A methionine lies exposed on a strand of the Pseudomonas propanediol utilization protein, with two tyrosines nearby and charged side chains farther out. This protein is our target, and the binder is a nanobody.

The target sequence: MSNNQTIRVEVTGINRTGTAAKSGKPYCMFEAFVHIPNCPYPQKASFYAESQSQVPQPGMYECDVIADVRDGRLEFNVDPRQGRRMSQQPVPVKASA

The starting nanobody: QVQLVESGGGLVQAGGSLRLSCAASGLTSDDAVVAWFRRAPGKEREFVAAIFELGDITYYADSVKGRFTISRDHAKNTVSLQMNSLRPEDTAVYYCAARRGKRMVLFYSESSYYYWGQGTRVTVSA

A model of the two together, with the target as the first chain:
Amino acid sequence: MSNNQTIRVEVTGINRTGTAAKSGKPYCMFEAFVHIPNCPYPQKASFYAESQSQVPQPGMYECDVIADVRDGRLEFNVDPRQGRRMSQQPVPVKASA
Amino acid sequence: QVQLVESGGGLVQAGGSLRLSCAASGLTSDDAVVAWFRRAPGKEREFVAAIFELGDITYYADSVKGRFTISRDHAKNTVSLQMNSLRPEDTAVYYCAARRGKRMVLFYSESSYYYWGQGTRVTVSA
């Protein structure tokens, strides 16, 4: 039976890139707002990407909730790179005439 | 096993400065996130500032931007919070908090942090 839990994530287009001081590896961190059920306001979060080209375009995404274990604790995550981009209001074809 | 110990709290006059330190043991990953939270008398604990060890990327609560600076000393494995232009409303117990990982961090939320110090009291007198 599939798990239908999803969370909306708004990718803002703000990111920061650089080289990690200890490992020397490149990084990119991008900002998003996560809309958590039972929370009246979206929560700002930071997400990791290996390069700026992997950062999703700004916009609203529907993301599946992914369960994970970290440091012996059950953790719930989302991945905006795997999210389904929610449609924007299209430009009406007839109205452009 | 991760342990966090805060220091540097005390009594200070409004307009003054204090520097808090958080010594972390057992937290060696360069993708860790360390944050400061505070609890004022009669209020819930609130986010102050965070530093992502990866690239020393920082975030601040709006109420402290321009006055507080979070920084990391890589050699000492400590995180500091420099607090300038202190106001009486900054009076609180300040807590150091931490977690490993860089995938997704709701860095404003205290539930994102798995390790906590016991806190250090800061009192700002008028």

Nothing here is measured at the bench: every structure and every outcome is computed. Residues are numbered sequentially along each chain, not by an antibody scheme.

At the start, the binder's CDR2 loop sets Phe52, Leu54 and Ile57 around that methionine, target Met29. CDR3 runs along the target strand from Lys44 to Tyr48 and also reaches target Asp71 and Glu75. We compare each mutant with the parent, meaning the best design so far.

Does the nanobody bind better with Y108D? No, it is predicted to bind worse. Tyr108 in CDR3 only grazes target Lys44, and we might expect an aspartate to attract that lysine. Yet the mutant cannot be placed reliably on the target, a result that so light a contact does not explain. We keep the parent.

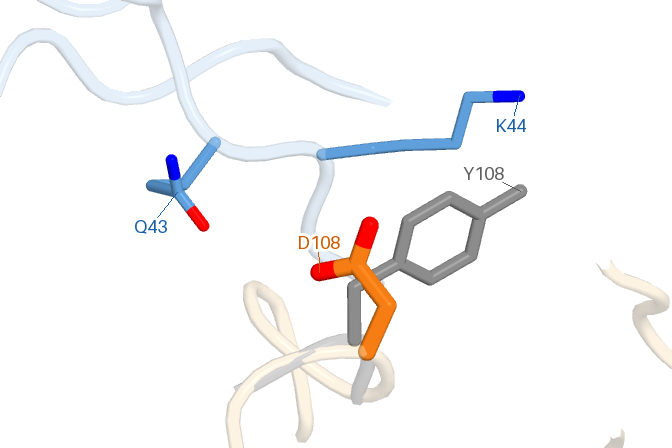
Y108D is laid onto the parent's pose near target Gln43 and Lys44, with the old side chain gray, the new one orange and target residues blue. Dashes in these pictures mark polar contacts in a single prediction; the text counts only contacts that most of the models share.

Is it worth making G55W together with R103T? Probably not, since binding is predicted to fall. Binder Gly55 brushes target Tyr27, while binder Arg103 makes a backbone hydrogen bond with target Tyr48 and sits near the like charge of target Arg70. The mutant has no dependable bound arrangement. Tryptophan may crowd the tyrosine, but we cannot separate the two replacements, and neither is kept.

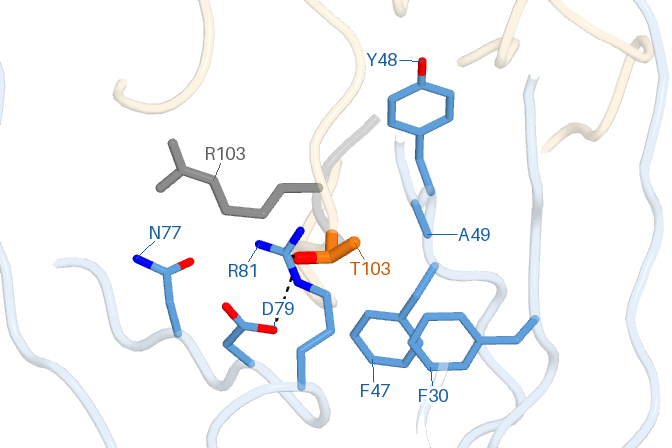
R103T is shown with target residues including Phe47, Tyr48, Asn77 and Arg81.

What would you predict K102P does to target engagement? Probably nothing: it comes out about level. Binder Lys102 rests against target Tyr48, whereas proline only skims target Tyr48 and Arg70, and binder Tyr115 loses its hydrogen bond to target Asp71. The lysine appears dispensable, but with no gain the parent stays.

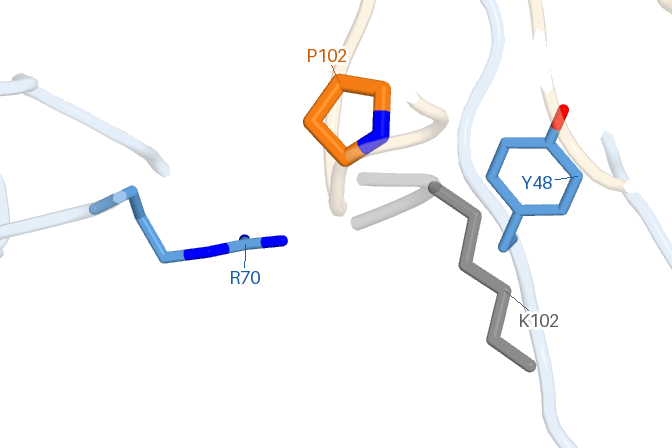
K102P is shown beside target Tyr48 and Arg70.

How does the mutant with M104V and V105L stack up against the parent? It falls behind in predicted binding. Binder Met104 lies against target Phe47 and Asn77, and binder Val105 pairs its backbone with target Ser46. No convincing complex emerges for the mutant. Valine may lack methionine's reach, and leucine favors an extended strand less than valine does, so either could be responsible. We drop both.

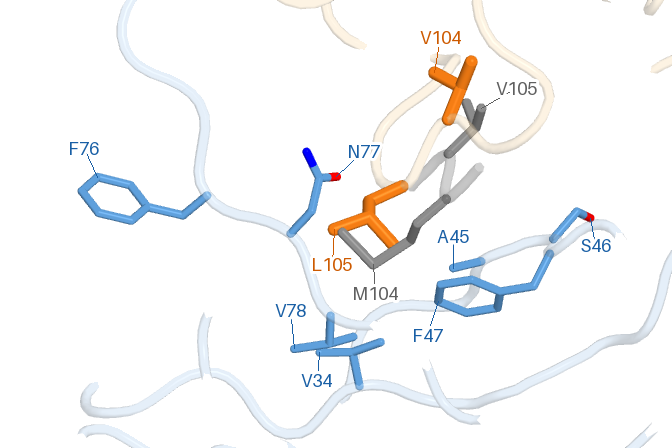
M104V and V105L appear with target residues including Val34, Ser46, Phe47 and Asn77.

Do L54K and R99P improve binding? No, the prediction is worse, and the parent stands. Binder Leu54 nestles among target Ala20, Tyr27, Met29 and Tyr48, and binder Arg99 forms a salt bridge with target Glu75. The mutant's placement is uncertain, but we can infer two costs: lysine brings charge into a largely nonpolar patch, and proline cannot make the salt bridge.

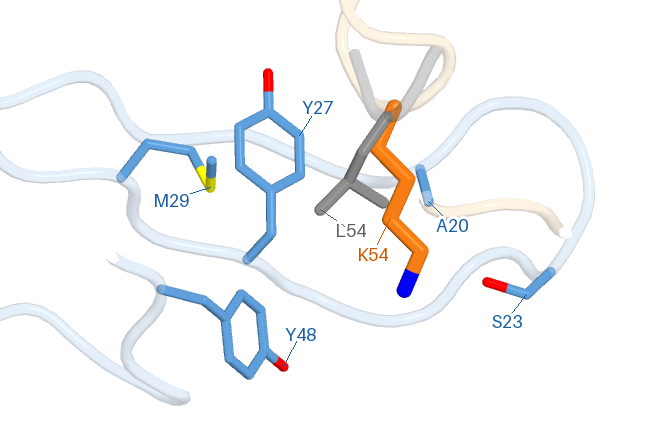
L54K is laid onto the parent's pose among target Ala20, Tyr27, Met29 and Tyr48.

Would R100Q with F107L be worth making? Probably, yes: a large gain in binding is predicted. Binder Phe107 lies against target Lys44 and Ala45. Leucine keeps those contacts, reaches target Ser46 and adds a backbone-to-backbone hydrogen bond with Lys44, perhaps because a smaller side chain lets the strands close up. Binder position 100 trades its salt bridge with target Asp71 for a backbone hydrogen bond to target Arg70.

Elsewhere, binder Tyr59 gains a hydrogen bond and packing with target Glu31, and binder Tyr108 settles against target Lys44, although binder Met104 leaves target Asn77. The credit belongs to the pair, and this mutant becomes the parent.

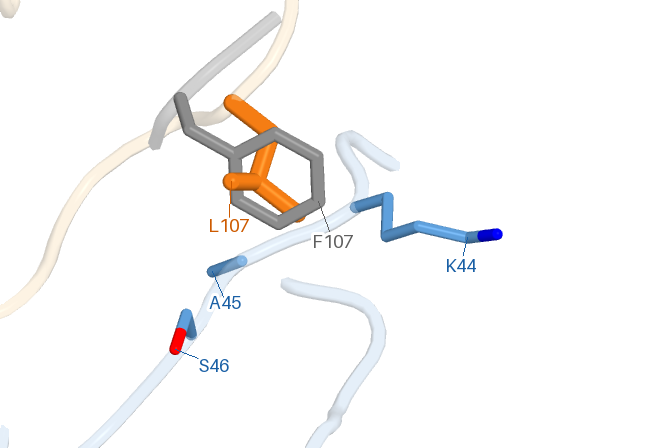
F107L is shown against target Lys44, Ala45 and Ser46.

What happens to engagement with R99Y and V105T? It is predicted to be much weaker, so neither goes forward. Tyrosine cannot replace the charge pairing of binder Arg99 with target Glu75. Threonine has valine's shape but puts a hydroxyl beside the backbone bond to target Ser46. With no trustworthy pose for the mutant, both explanations remain inferences.

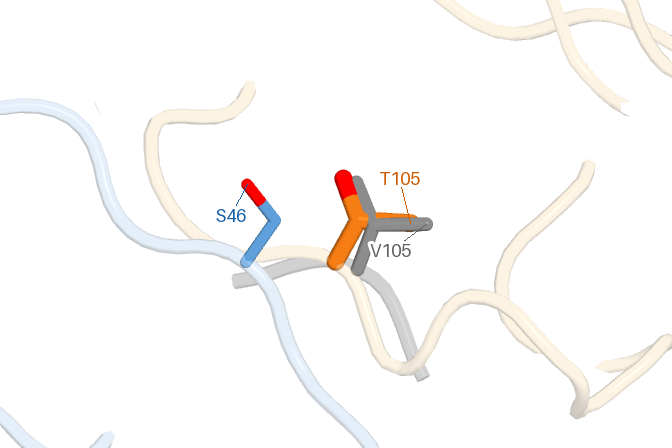
V105T is shown next to target Ser46.

Where does the mutant with L27D and G55V stand? Far behind the parent in modelled binding. Binder Leu27 grazes target Lys22, and aspartate finds no lasting partner. Binder Gly55 makes a backbone hydrogen bond to target Tyr27, which valine exchanges for packing on target Gly18 and Tyr27. Binder Thr58 gains a bond to target Arg16, but binder Asp30, Glu53 and Tyr59 lose contacts with target Ser23, Lys22 and Glu31, respectively. The loop may need glycine's flexibility, and we keep the parent.

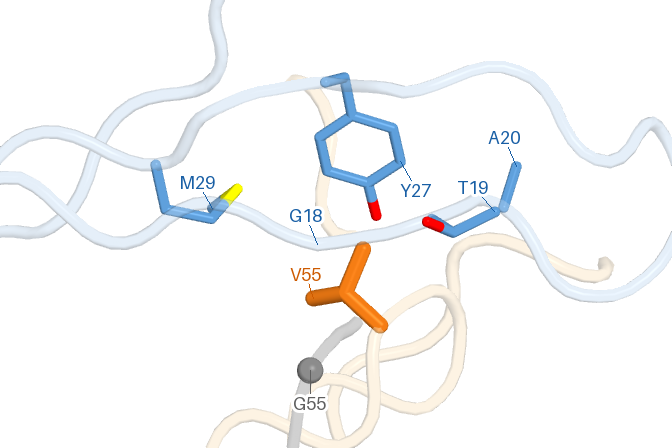
G55V is shown near target Gly18, Ala20, Tyr27 and Met29.

Does F52R make a better binder? No, predicted binding is worse. Binder Phe52 covers target Met29 and Ser46. Arginine still touches the methionine and hydrogen bonds to the serine, but the polar links from binder Asp30, Glu53 and Tyr59 to the target disappear. An aromatic ring probably seats CDR2 on this surface better than a flexible, charged chain does. Phenylalanine stays.

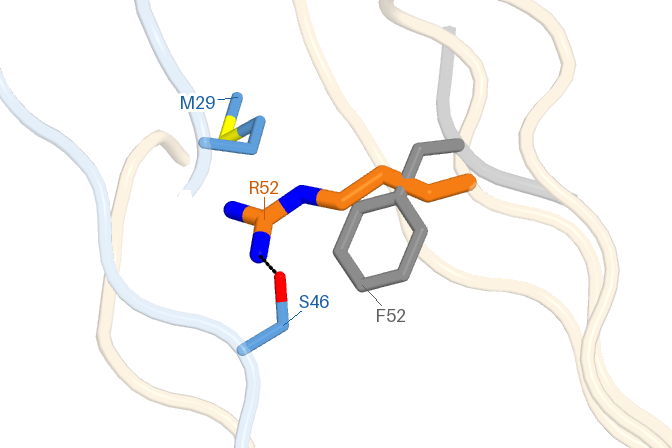
F52R is shown with target Met29 and Ser46.

Is there anything to gain from L54I with Q100R? Probably, yes: binding is predicted to improve. Binder Ile54 keeps target Tyr27, Met29 and Tyr48 but loses Ala20 in this model. The restored binder Arg100 lies against target Arg70, despite their like charges, in place of glutamine's backbone bond. Binder Asp30 and Tyr59 also lose contacts, so the interface offers no clear reason for the gain. Both replacements enter the new parent.

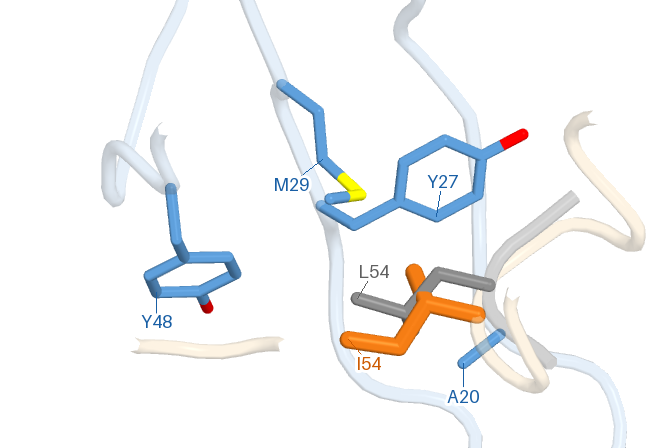
L54I is shown among target Ala20, Tyr27, Met29 and Tyr48.

What should we expect from V105Q? Much weaker engagement, by prediction. Binder Val105 holds target Ser46 through its backbone, which glutamine could do in principle, yet the mutant finds no reliable seat. This single replacement shows that the side chain matters too, plausibly because a branched, nonpolar residue steadies the strand. We keep valine.

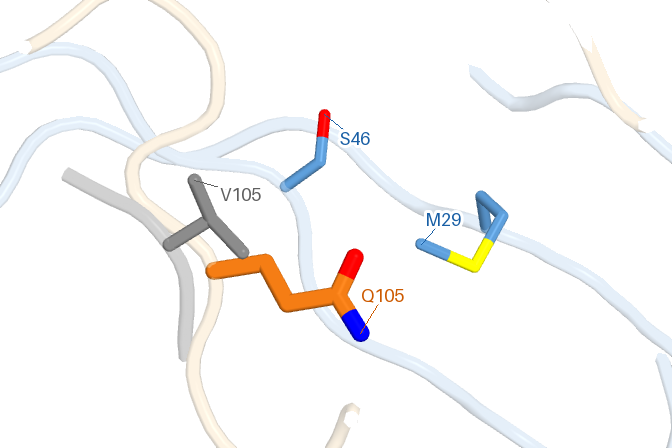
V105Q is shown near target Met29 and Ser46.

How does the mutant with D30Q and Y59E compare? Its computed binding is far behind the parent's. Neither residue at binder position 30 holds a steady contact here. Binder Tyr59 lightly touches target Glu31 and Ser46, while glutamate forms a salt bridge with target Arg16. Binder Arg103 gains packing on target Asn77, and binder Leu107 loses it on target Ala45. An acid near Glu31 may cost more than the new bridge returns. Neither replacement is kept.

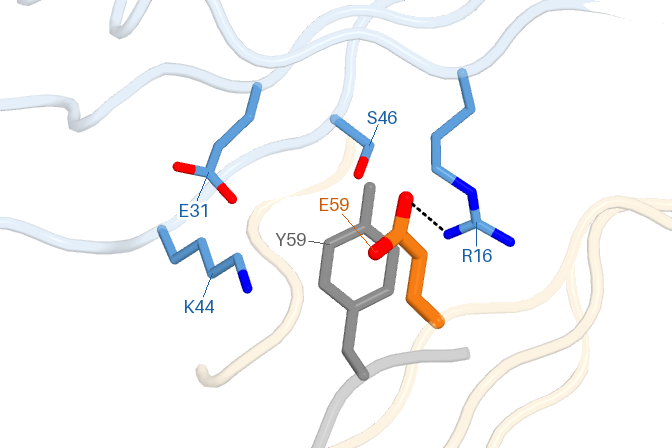
Y59E is shown with target Arg16, Glu31, Lys44 and Ser46.

Is binding better with R99E and Y114Q? No, it is predicted to be far worse. In the parent, binder Arg99 and Tyr114 both engage target Glu75, and the tyrosine also holds target Arg73. Glu99 bridges to target Arg70 but faces the like charge of Glu75. Gln114 bonds to target Asp71 and still touches Arg73, and binder Asp30 regains target Ser23. Losing both partners of Glu75 is a likely cost, and the parent stays.

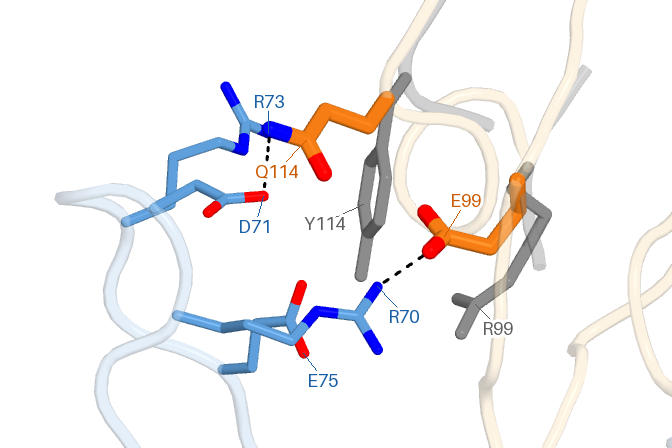
R99E and Y114Q are shown among target Arg70, Asp71, Arg73 and Glu75.

Is I57L worth making? Probably not, as binding is expected to drop. Both side chains at this CDR2 position lie against target Arg16, Tyr27 and Met29, so the contacts do not explain the difference. The position of the branch may affect the fit. Isoleucine remains.

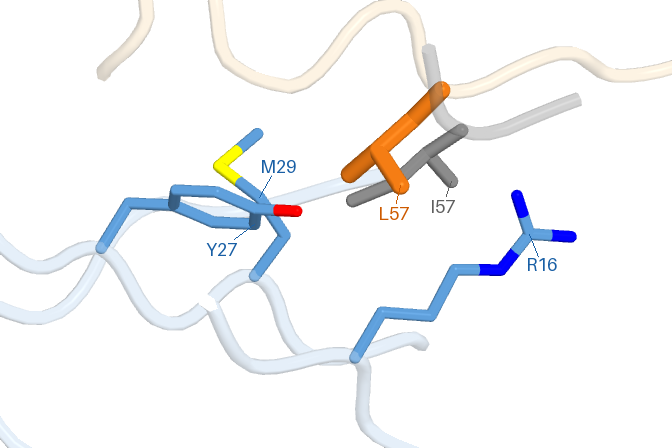
I57L is shown against target Arg16, Tyr27 and Met29.

What does K102I do to engagement? It is predicted to strengthen it. Binder Lys102 rests on target Tyr48 alone, whereas isoleucine spans target Tyr48 and Met29. Binder Thr28 and Asp30 gain hydrogen bonds to target Lys22 and Ser23, and binder Tyr59 again meets target Glu31. Isoleucine seems to cover nonpolar surface that neither lysine nor proline reaches. This mutant becomes the parent.

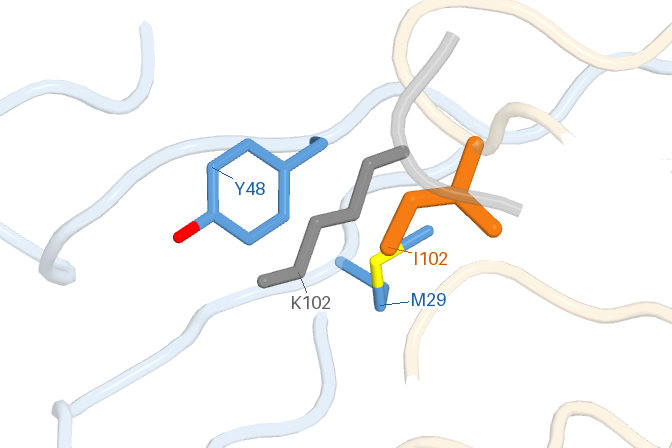
K102I is shown with target Met29 and Tyr48.

How do R103M and Y115K together fare against that parent? They trail far behind in predicted binding. Binder Arg103 pairs its backbone with target Tyr48 near the positive target Arg81, and binder Tyr115 hydrogen bonds to target Asp71. Removing a repulsion and offering an acid a lysine both sound reasonable, but the mutant has no credible pose, and the cause is unresolved. We take neither.

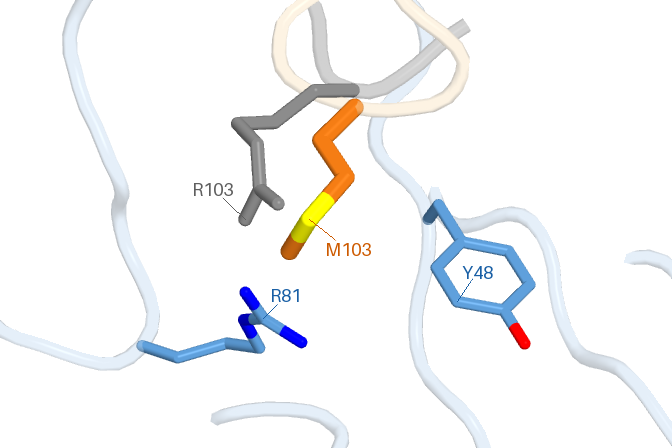
R103M is shown beside target Tyr48 and Arg81.

Does the nanobody bind better with L107K? No, the prediction is far worse. Lysine makes a hydrogen bond to target Ser46 but gives up leucine's backbone bond with target Lys44 and its packing along that strand. Binder Met104 and Leu106 shift their contacts, and binder Tyr59 leaves target Glu31. A positive charge beside Lys44 plausibly disturbs the strand pairing, and leucine stays.

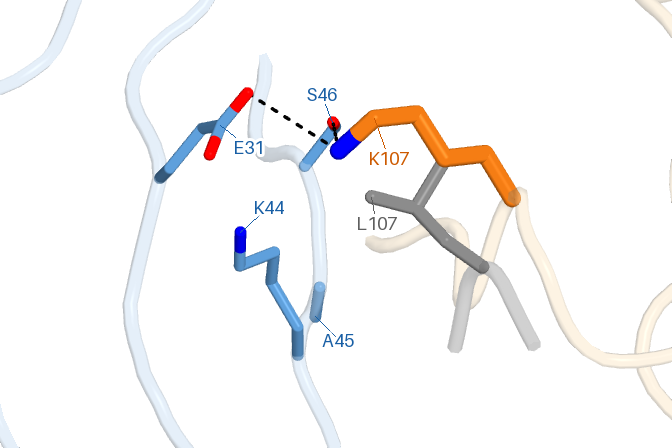
L107K is shown with target Glu31, Lys44, Ala45 and Ser46.

Would G101D with V105F pay off? Probably not: a large fall in binding is predicted. Binder Gly101 scarcely meets target Arg70, while aspartate packs against it and forms a salt bridge. Binder Phe105 keeps the backbone bond to target Ser46, binder Met104 gains target Asp79, and binder Arg103 escapes target Arg81. These contacts do not account for the loss, though strain from replacing glycine or fitting a bulky ring might. Neither replacement is kept.

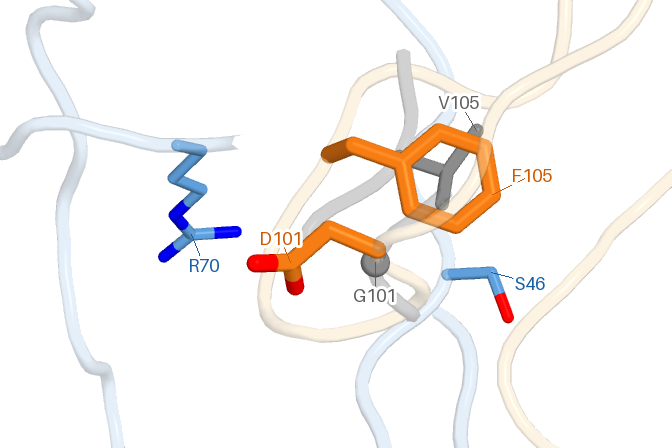
G101D and V105F are shown with target Arg70 and Ser46.

The best design overall is therefore the parent that emerges with K102I. It differs from the start by L54I, K102I and F107L, with position 100 back at arginine. It is predicted to bind far better than the start, and its interface is modelled with confidence.

Its sequence: QVQLVESGGGLVQAGGSLRLSCAASGLTSDDAVVAWFRRAPGKEREFVAAIFEIGDITYYADSVKGRFTISRDHAKNTVSLQMNSLRPEDTAVYYCAARRGIRMVLLYSESSYYYWGQGTRVTVSA

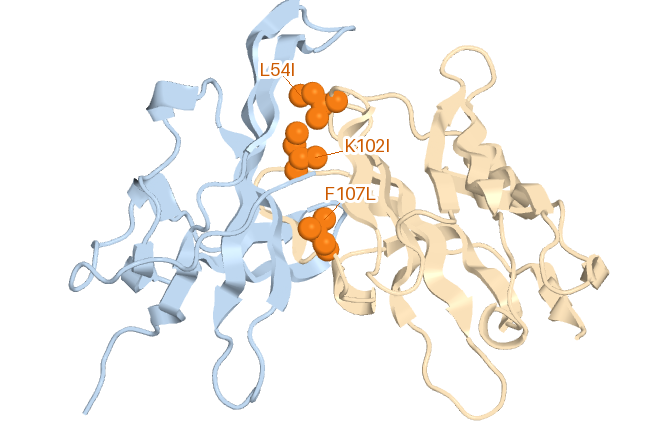
The whole final complex shows the target in pale blue and the binder in pale orange, with the side chains changed by L54I, K102I and F107L as orange spheres.

So what does this target want from a binder? The predictions favor a CDR3 that pairs with the target's strand, using the backbones of binder Arg103, Val105 and Leu107 against target Tyr48, Ser46 and Lys44. They favor valine at 105, where every mutant with another residue does worse, and a moderate, nonpolar side chain at 107. Around target Met29 and its neighboring tyrosines they favor hydrophobic cover from the binder: phenylalanine at 52 and isoleucine at 54, 57 and 102, with glycine left at 55. At the charged edge, they favor keeping binder Arg99 and Tyr114 on target Glu75, and binder Arg100 and Tyr115 by target Asp71, though that evidence comes from paired replacements.

The predictions disfavor charge at binder positions 52, 107 and 108, and probably bulk at 55. They also warn against judging a design by a new salt bridge, since mutants that gain one with target Arg16 or Arg70 can still fall far behind in computed binding.